The target was DNA polymerase III subunit psi from Chitinophagaceae.

Target sequence: MTDFPRILNTEIIDTEIDIFWQNDHIAMPDMSPRKVLIVTTQHNENSAEQAQLNKIINACKLTAEQYNIIQVATGKQVAWHQIKNTIQPENVLLFGVHPNQLGVSALFRLNSINHFDGAKWIPTLSLQELEQQPQAKKDLWSNALKPIFADQQ

Starting minibinder sequence: SPEPVRSPEDLGLDPDADFELYFKAGSIVLHMSWSADDRQFAFQFLGRHPLFAGVTIEAFKDGDDLIHVAIKPETGATLKLRTPIADVRAVLAQ

A model of the two together, with the target as the first chain:
């Protein structure tokens, strides 16, 4: 592992606006570092979406001390680098949340393990869509969740 | 006309090796990485800006000499960063 980031100074061209990066914090209240990050669209505690998520959590044999949940509203974003620096996940599960809502531009393979920035990324359908699409749920399990959470034993 | 960078080979780099680097232009810092296992590029900004919600980031090769990294928000103007390909190879060779 190199101790020095590889930085290449460059210039901005072909821009019509003066763009500044702002550190626009979305509060991450008192989250502890945990190995698994679950990122979902918004849903209520008593929703069918939460029931589906609980089934997935149980199938993965995850206890409450092993994961954090972040819900991302439509049109909102949370910076991945802030998440990484705060809670240090090794596995990132995206339920109906596009990576660009975390500031990541990549053509990740759906229902598959993708390696990025020191973590395994598993983008999948929303919890609502997974409830309605049994084959997609099977693909998520077979191609990503089972290899990570079940086949170690 | 510029062509998409699809693999490290387009930059004279080994596609079987992981790599990452940071492009810095004023206050903008862009992380570019290649996963050899996944055979894909990924980009992120270090930070968040409301105009970049839903942005697409792509790298383009302009001839054999230059890489352009285009940042396309859902609305508004495209931002471009420009760098010699030789500089990319040099920084990664350290």
């Amino acid at each position: 592992m190199t101790d020095f980031p590889r930085i290449l100074n460059t210039e901005i061209i072909d821009t019509e606006i003066d763009i500044f990066w702002q550190n626009d914090h979305i509060a991450m209240p008192d989250m502890s570092p945990r190995k698994v990050l679950i990122v979902t669209t918004q849903h209520n505690e008593n929703s069918a979406e939460q029931a589906q998520l609980n089934k997935i959590i149980n199938a993965c044999k995850l206890t409450a001390e092993q994961y954090n949940i972040i819900q991302v509203a439509t049109g909102k974003q949370v910076a991945w680098h802030q998440i990484k620096n705060t809670i240090q996940p090794e596995n990132v599960l995206l339920f109906g949340v596009h990576p660009n809502q975390l500031g990541v531009s990549a053509l990740f393979r759906l229902n598959s393990i993708n390696h990025f920035d020191g973590a395994k990324w598993i983008p999948t359908l929303s919890l609502q869509e997974l409830e309605q699409q049994p084959q997609a749920k099977k693909d998520l399990w077979s191609n990503a969740l089972k290899p990570i959470f079940a086949d170690q034993q | 006309s510029p062509e998409p960078v699809r693999s490290p080979e387009d930059l004279g780099l080994d596609p079987d090796a992981d790599f990452e680097l940071y492009f810095k232009a004023g206050s903008i810092v862009l992380h570019m990485s290649w996963s050899a296992d996944d055979r894909q590029f990924a980009f992120q900004f270090l930070g968040r800006h409301p105009l970049f919600a839903g942005v697409t980031i792509e790298a383009f090769k302009d001839g054999d000499d230059l890489i352009h990294v285009a940042i396309k928000p859902e609305t508004g103007a495209t931002l471009k960063l420009r760098t010699p390909i030789a500089d990319v190879r040099a920084v990664l060779a350290q």

All structures and effects on binding described here came from computation, and none was measured in an experiment.

The first trial made the replacement R6K in the starting design, which served as the reference. Binder Arg6 lay in a loop and had no lasting contact with the target. The variant was predicted to bind about as tightly as the reference, which stayed in place. Lys6 was equally uninvolved, and exchanging two positive side chains away from the interface probably mattered little.

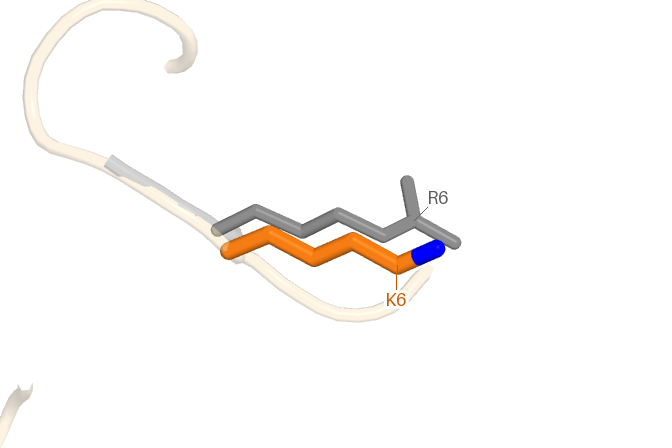
R6K, with no target residue near enough to draw; close-ups show the old side chain in gray, the new one in orange and target residues in blue. Throughout, dashed lines are the polar contacts of just the one model drawn; the text follows the consensus of the predictions, so the two can differ.

The second trial combined F23V and I57G. Binder Phe23, in the first strand, packed against target Leu8, while Ile57, in the fourth, lay against target Ser105 and hydrogen-bonded to it through the backbone. When both were introduced, predicted binding declined sharply, and no reliable bound arrangement emerged. Each removed hydrophobic bulk, and glycine also tends to destabilize strands, but their effects could not be separated.

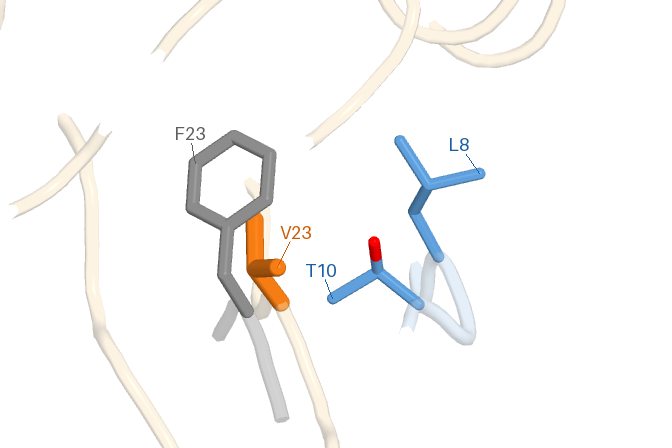
F23V beside target Leu8 and Thr10.

The third trial paired K24Y with R48Y. Binder Lys24 rested on target Ile7 and formed backbone hydrogen bonds with Leu8 and Thr10, and the binder's loop residue Arg48 made a salt bridge with target Asp24. The modelled effect was a large reduction in binding, and the variant could not be placed on the target with confidence. Losing the salt bridge or accommodating either stiff aromatic ring could have been responsible.

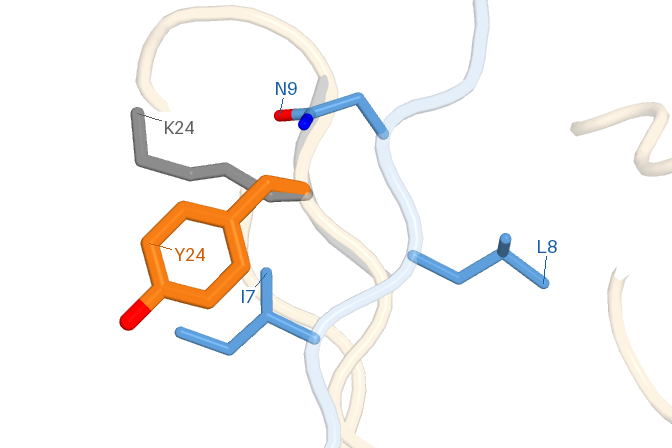
K24Y, laid onto the earlier design's pose, with target Ile7, Leu8 and Asn9.

The fourth trial introduced T83S in the sixth strand, where binder Thr83 touched target Leu8 and hydrogen-bonded to Thr10. The calculation gave reason to expect stronger binding, and the variant became the reference. Ser83 only grazed target Thr10, and a few packing contacts elsewhere disappeared. Serine keeps the hydroxyl while shedding a methyl group, which may have eased crowding, but the contacts did not explain the gain.

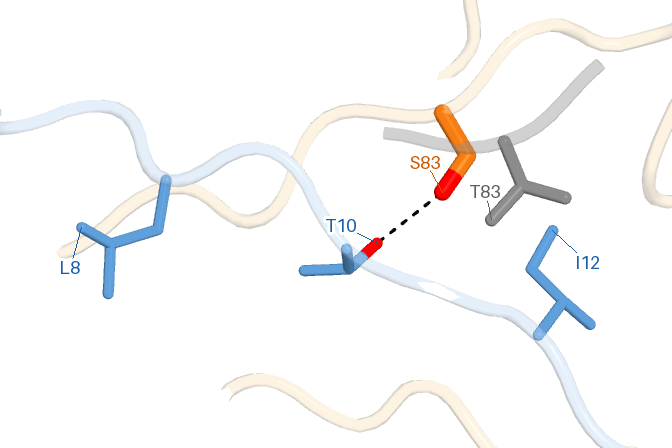
T83S with target Leu8, Thr10 and Ile12.

The fifth trial made F52P in a loop, where binder Phe52 lay against target Trp21. Predicted affinity improved over the reference, and this replacement was carried forward too. Pro52 packed against both Phe20 and Trp21 of the target. Binder His49 also met Trp21, Ala70 reached Phe20, and Phe43 settled against target Ser105. Proline restricts the backbone and sits well against aromatic rings, so it may have shaped the loop to fit this pair.

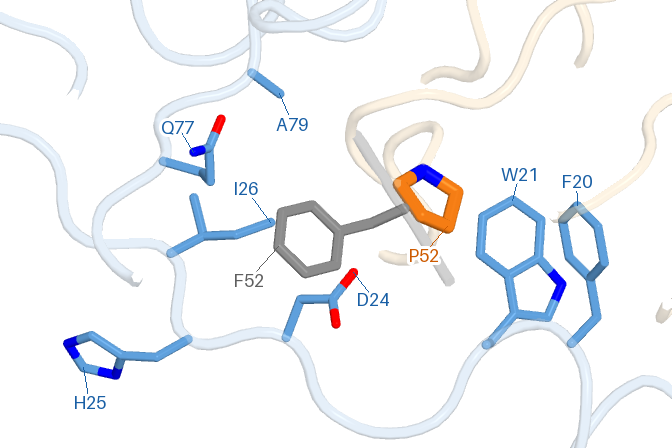
F52P near target Phe20, Trp21 and His25.

The sixth trial tested L46N, at a binder loop residue that packed against target His81. With this replacement present, the binder's hold was predicted to loosen greatly. Asn46 lay against target Phe116 instead, and the binder lost contacts with target Trp21 and Thr15, although its Leu92 gained a backbone hydrogen bond to target Arg6. A polar side chain was probably a poor substitute for leucine's hydrophobic surface.

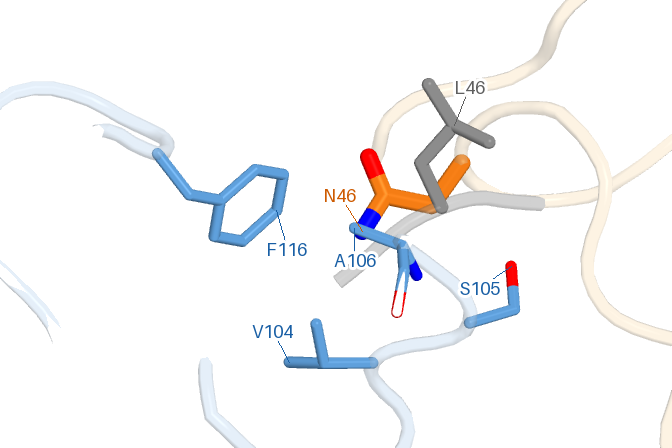
L46N, with the old binder laid onto the new pose, near target Val104, Ser105 and Phe116.

The seventh trial joined Q40R and I57V. Binder Gln40, in the third strand, touched target Phe108 and hydrogen-bonded to Asn114, while Ile57 still sat against target Ser105. The modelled complex was tighter, and the variant became the reference. Arg40 stretched across target Leu107 and Phe108 and hydrogen-bonded to the backbone of His115, and Val57 preserved both interactions with Ser105. Arginine's long stem and hydrogen-bonding tip plausibly suited this patch, and valine is well suited to strands, but neither could be credited alone.

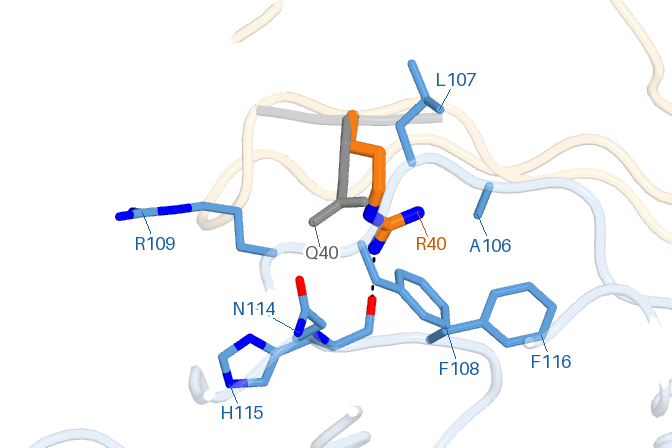
Q40R among target Leu107, Phe108, Asn114 and His115.

The eighth trial made I71A in the fifth strand, where binder Ile71 had no persistent target contact. When alanine was introduced, predicted binding held steady, and the reference was kept. Ala71 just brushed target Phe20, suggesting that the interface depended little on bulk at this position.

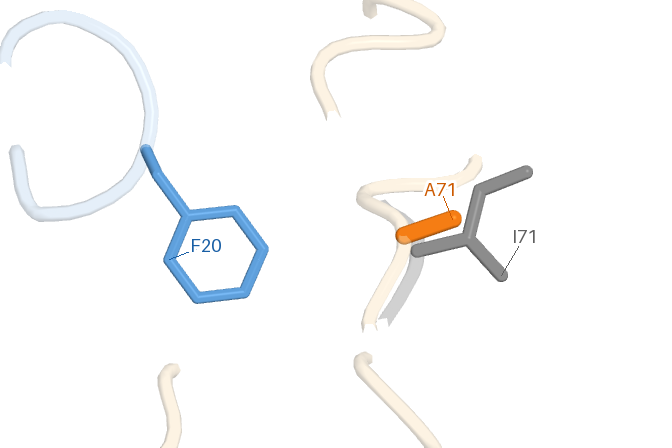
I71A beside target Phe20.

The ninth trial reversed a charge with K80E. Binder Lys80, in the sixth strand, packed against target Ile13 and Asp14, paired with both through the backbone, and formed a salt bridge with Asp14. The computed effect was to reduce binding substantially. Glu80 kept no stable contact, the binder shifted, and interactions as distant as that of Arg40 with target His115 were lost. Repulsion from Asp14 probably disturbed the strand pairing.

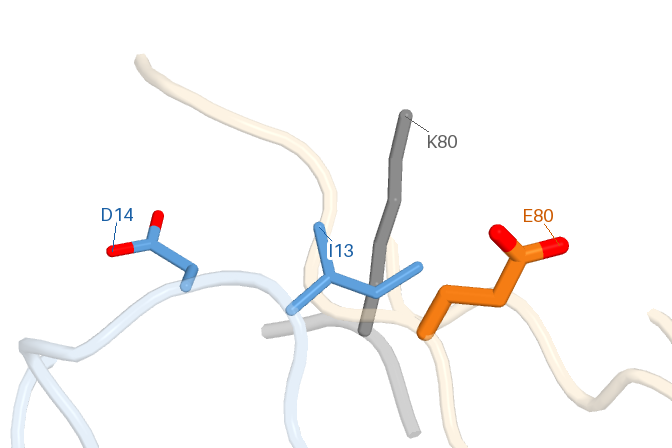
K80E with target Ile13 and Asp14.

The tenth trial placed H31W in the second strand, where binder His31 lightly touched target Phe116 and Asp117. The model gave reason to expect much weaker binding. Trp31 found no consistent partner, and binder Asp38 lost its packing against target Asn114 and its hydrogen bond to the His115 backbone. Binder Glu20 was no longer close to the like-charged target Asp117, but any relief was evidently insufficient. The larger ring may have pushed the neighbouring surfaces apart.

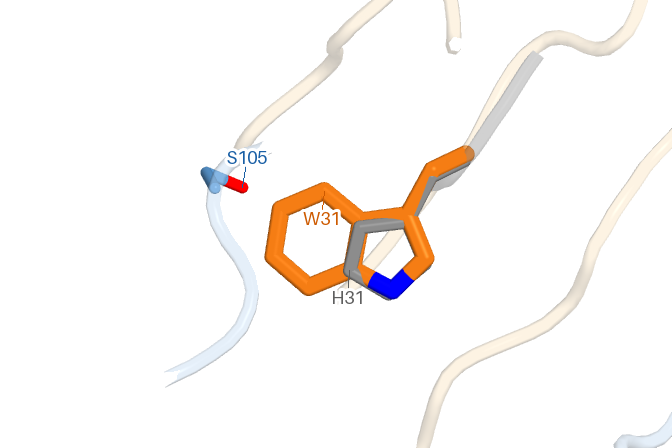
H31W, with the old binder laid onto the new pose, near target Ser105.

The eleventh trial made V88A in the binder's helix, where Val88 had only marginal contact with target Leu8. Predicted affinity fell far below that of the reference. Ala88 still skimmed Leu8, and binder Leu79 gained target Ile17, but Leu21 left target Arg6 and Arg40 lost Phe108 and His115. The local contacts did not account for the drop; valine may have supported the binder's own packing.

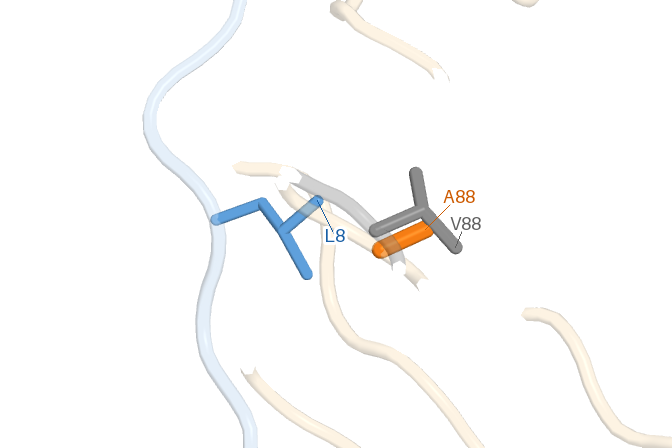
V88A, with the old binder laid onto the new pose, beside target Leu8.

The twelfth trial returned with L46K to the binder leucine that rested on target His81. With lysine present, the hold was expected to loosen markedly. Lys46 retained His81 and added a salt bridge to target Glu16, yet binder Asp38, Phe45 and Pro50 lost contacts with target His115, Trp21 and His25, respectively. Together with the asparagine result, this suggested that the loop needed a hydrophobic residue here, and that a new charge pair could not compensate.

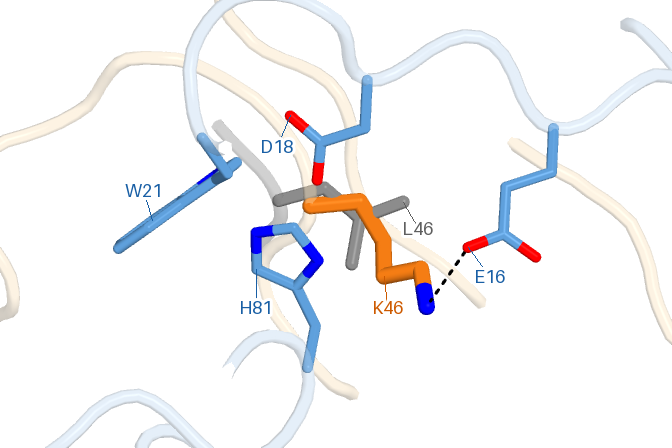
L46K, with the old binder laid onto the new pose, among target Glu16, Asp18, Trp21 and His81.

The thirteenth trial introduced D38L in a loop. Binder Asp38 packed against target Asn114 and hydrogen-bonded to both the backbone and side chain of His115. The variant was predicted to bind far less tightly than the reference. Leu38 touched target Arg109 and Asn114 but could make neither hydrogen bond, and nearby Arg40 lost Phe108 and His115. Aspartate's carboxylate had probably anchored this end of the interface in a way that packing alone could not.

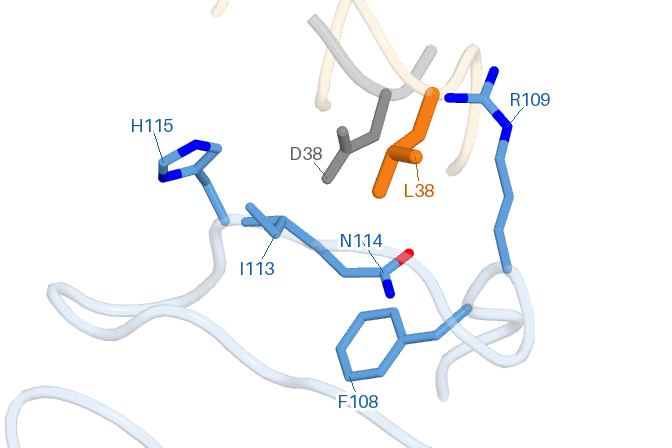
D38L near target Arg109, Asn114 and His115.

The fourteenth trial tested V57T. Binder Val57 packed against target Ser105 and hydrogen-bonded to it through the backbone. When threonine was introduced, computed binding declined. Thr57 kept the hydrogen bond but lost the packing. Since threonine resembles valine in shape, with a hydroxyl in place of one methyl group, the result pointed to a preference for a nonpolar side chain, consistent with isoleucine and valine both packing here.

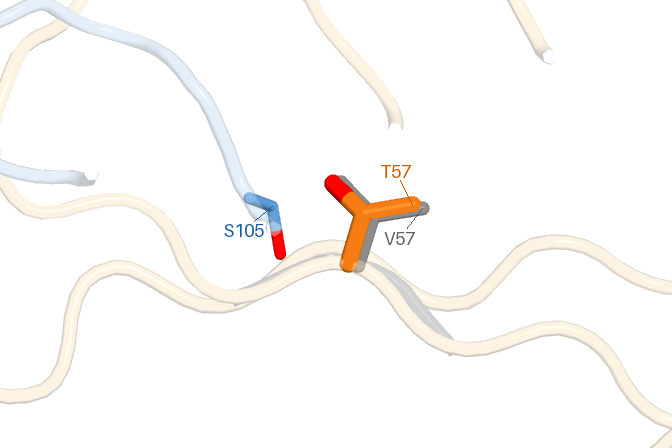
V57T beside target Ser105.

The fifteenth trial combined L21F and R82K. Binder Leu21, in the first strand, lay against target Arg6. Binder Arg82, in the sixth, made backbone hydrogen bonds to target Thr10 and Glu11, formed a salt bridge with Glu11 and packed against Ile13. The predicted effect was a steep reduction in binding, with no dependable model of the complex. Phenylalanine may have crowded its site, or lysine may have lacked arginine's reach and broad tip; the trial could not distinguish these explanations.

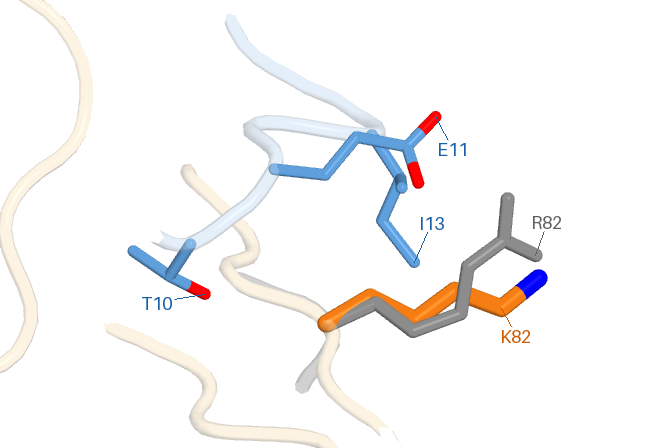
R82K, laid onto the earlier design's pose, with target Thr10, Glu11 and Ile13.

The sixteenth trial made L79E and S83K, both in the sixth strand. Binder Leu79 nestled among target Ile12, Thr15, Phe20 and Trp21, and Ser83 by now hydrogen-bonded to target Thr10. Much weaker binding was expected from the model. Glu79 made no lasting contact, Lys83 lay against target Leu8, and the binder shifted, pulling Phe45 and Pro52 off target Trp21. A charge in a largely hydrophobic pocket was a plausible cause, though the lost hydrogen bond may also have contributed.

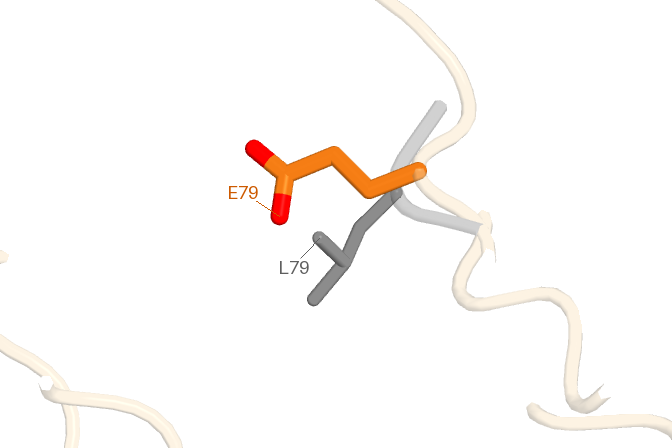
L79E, with the old binder laid onto the new pose and no target residue near enough to draw.

The best design overall came from the seventh trial and carried Q40R, F52P, I57V and T83S. It was predicted to bind far better than the starting design, and its interface was modelled with confidence.

Final sequence: SPEPVRSPEDLGLDPDADFELYFKAGSIVLHMSWSADDRRFAFQFLGRHPLPAGVTVEAFKDGDDLIHVAIKPETGATLKLRSPIADVRAVLAQ

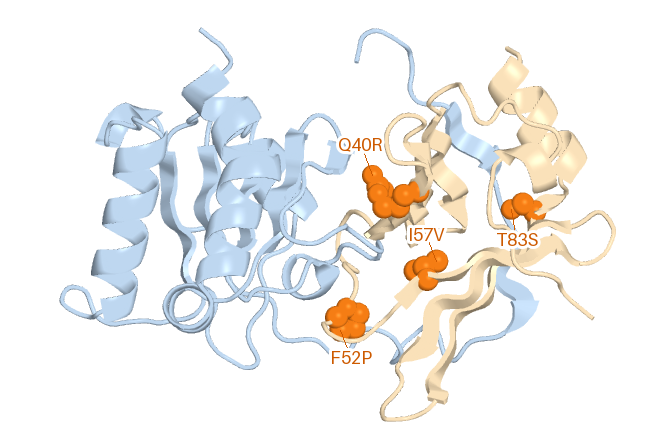
The whole final complex, with the target in pale blue, the binder in pale orange and the side chains that differ from the start as orange spheres.

The predictions favored a binder that paired backbones with three stretches of the target: binder Tyr22 and Lys24 along target Arg6 to Thr10, Lys80 and Arg82 along Thr10 to Asp14, and Phe43 with Ser105. Positive side chains at binder positions 80 and 82 complemented target Asp14 and Glu11, and a small hydroxyl-bearing residue suited position 83. Hydrophobic side chains were preferred at 46, against target His81, and at 57, against Ser105. Binder Leu79 and Pro52 served the aromatic patch formed by target Phe20 and Trp21. Near target His115, the models favored the hydrogen-bonding Asp38 together with Arg40, although Arg40 was only tested alongside Val57.

The predictions argued against a negative charge facing target Asp14, polar residues at binder positions 46 and 57, a hydrophobic residue at 38, a bulky ring at 31 and a smaller side chain at 88. The paired trials also counselled caution at binder positions 21, 23, 24, 48, 79 and 82, and with glycine at 57 or lysine at 83, without isolating any of them. Only lysine at 6 and alanine at 71 left predicted binding essentially unchanged.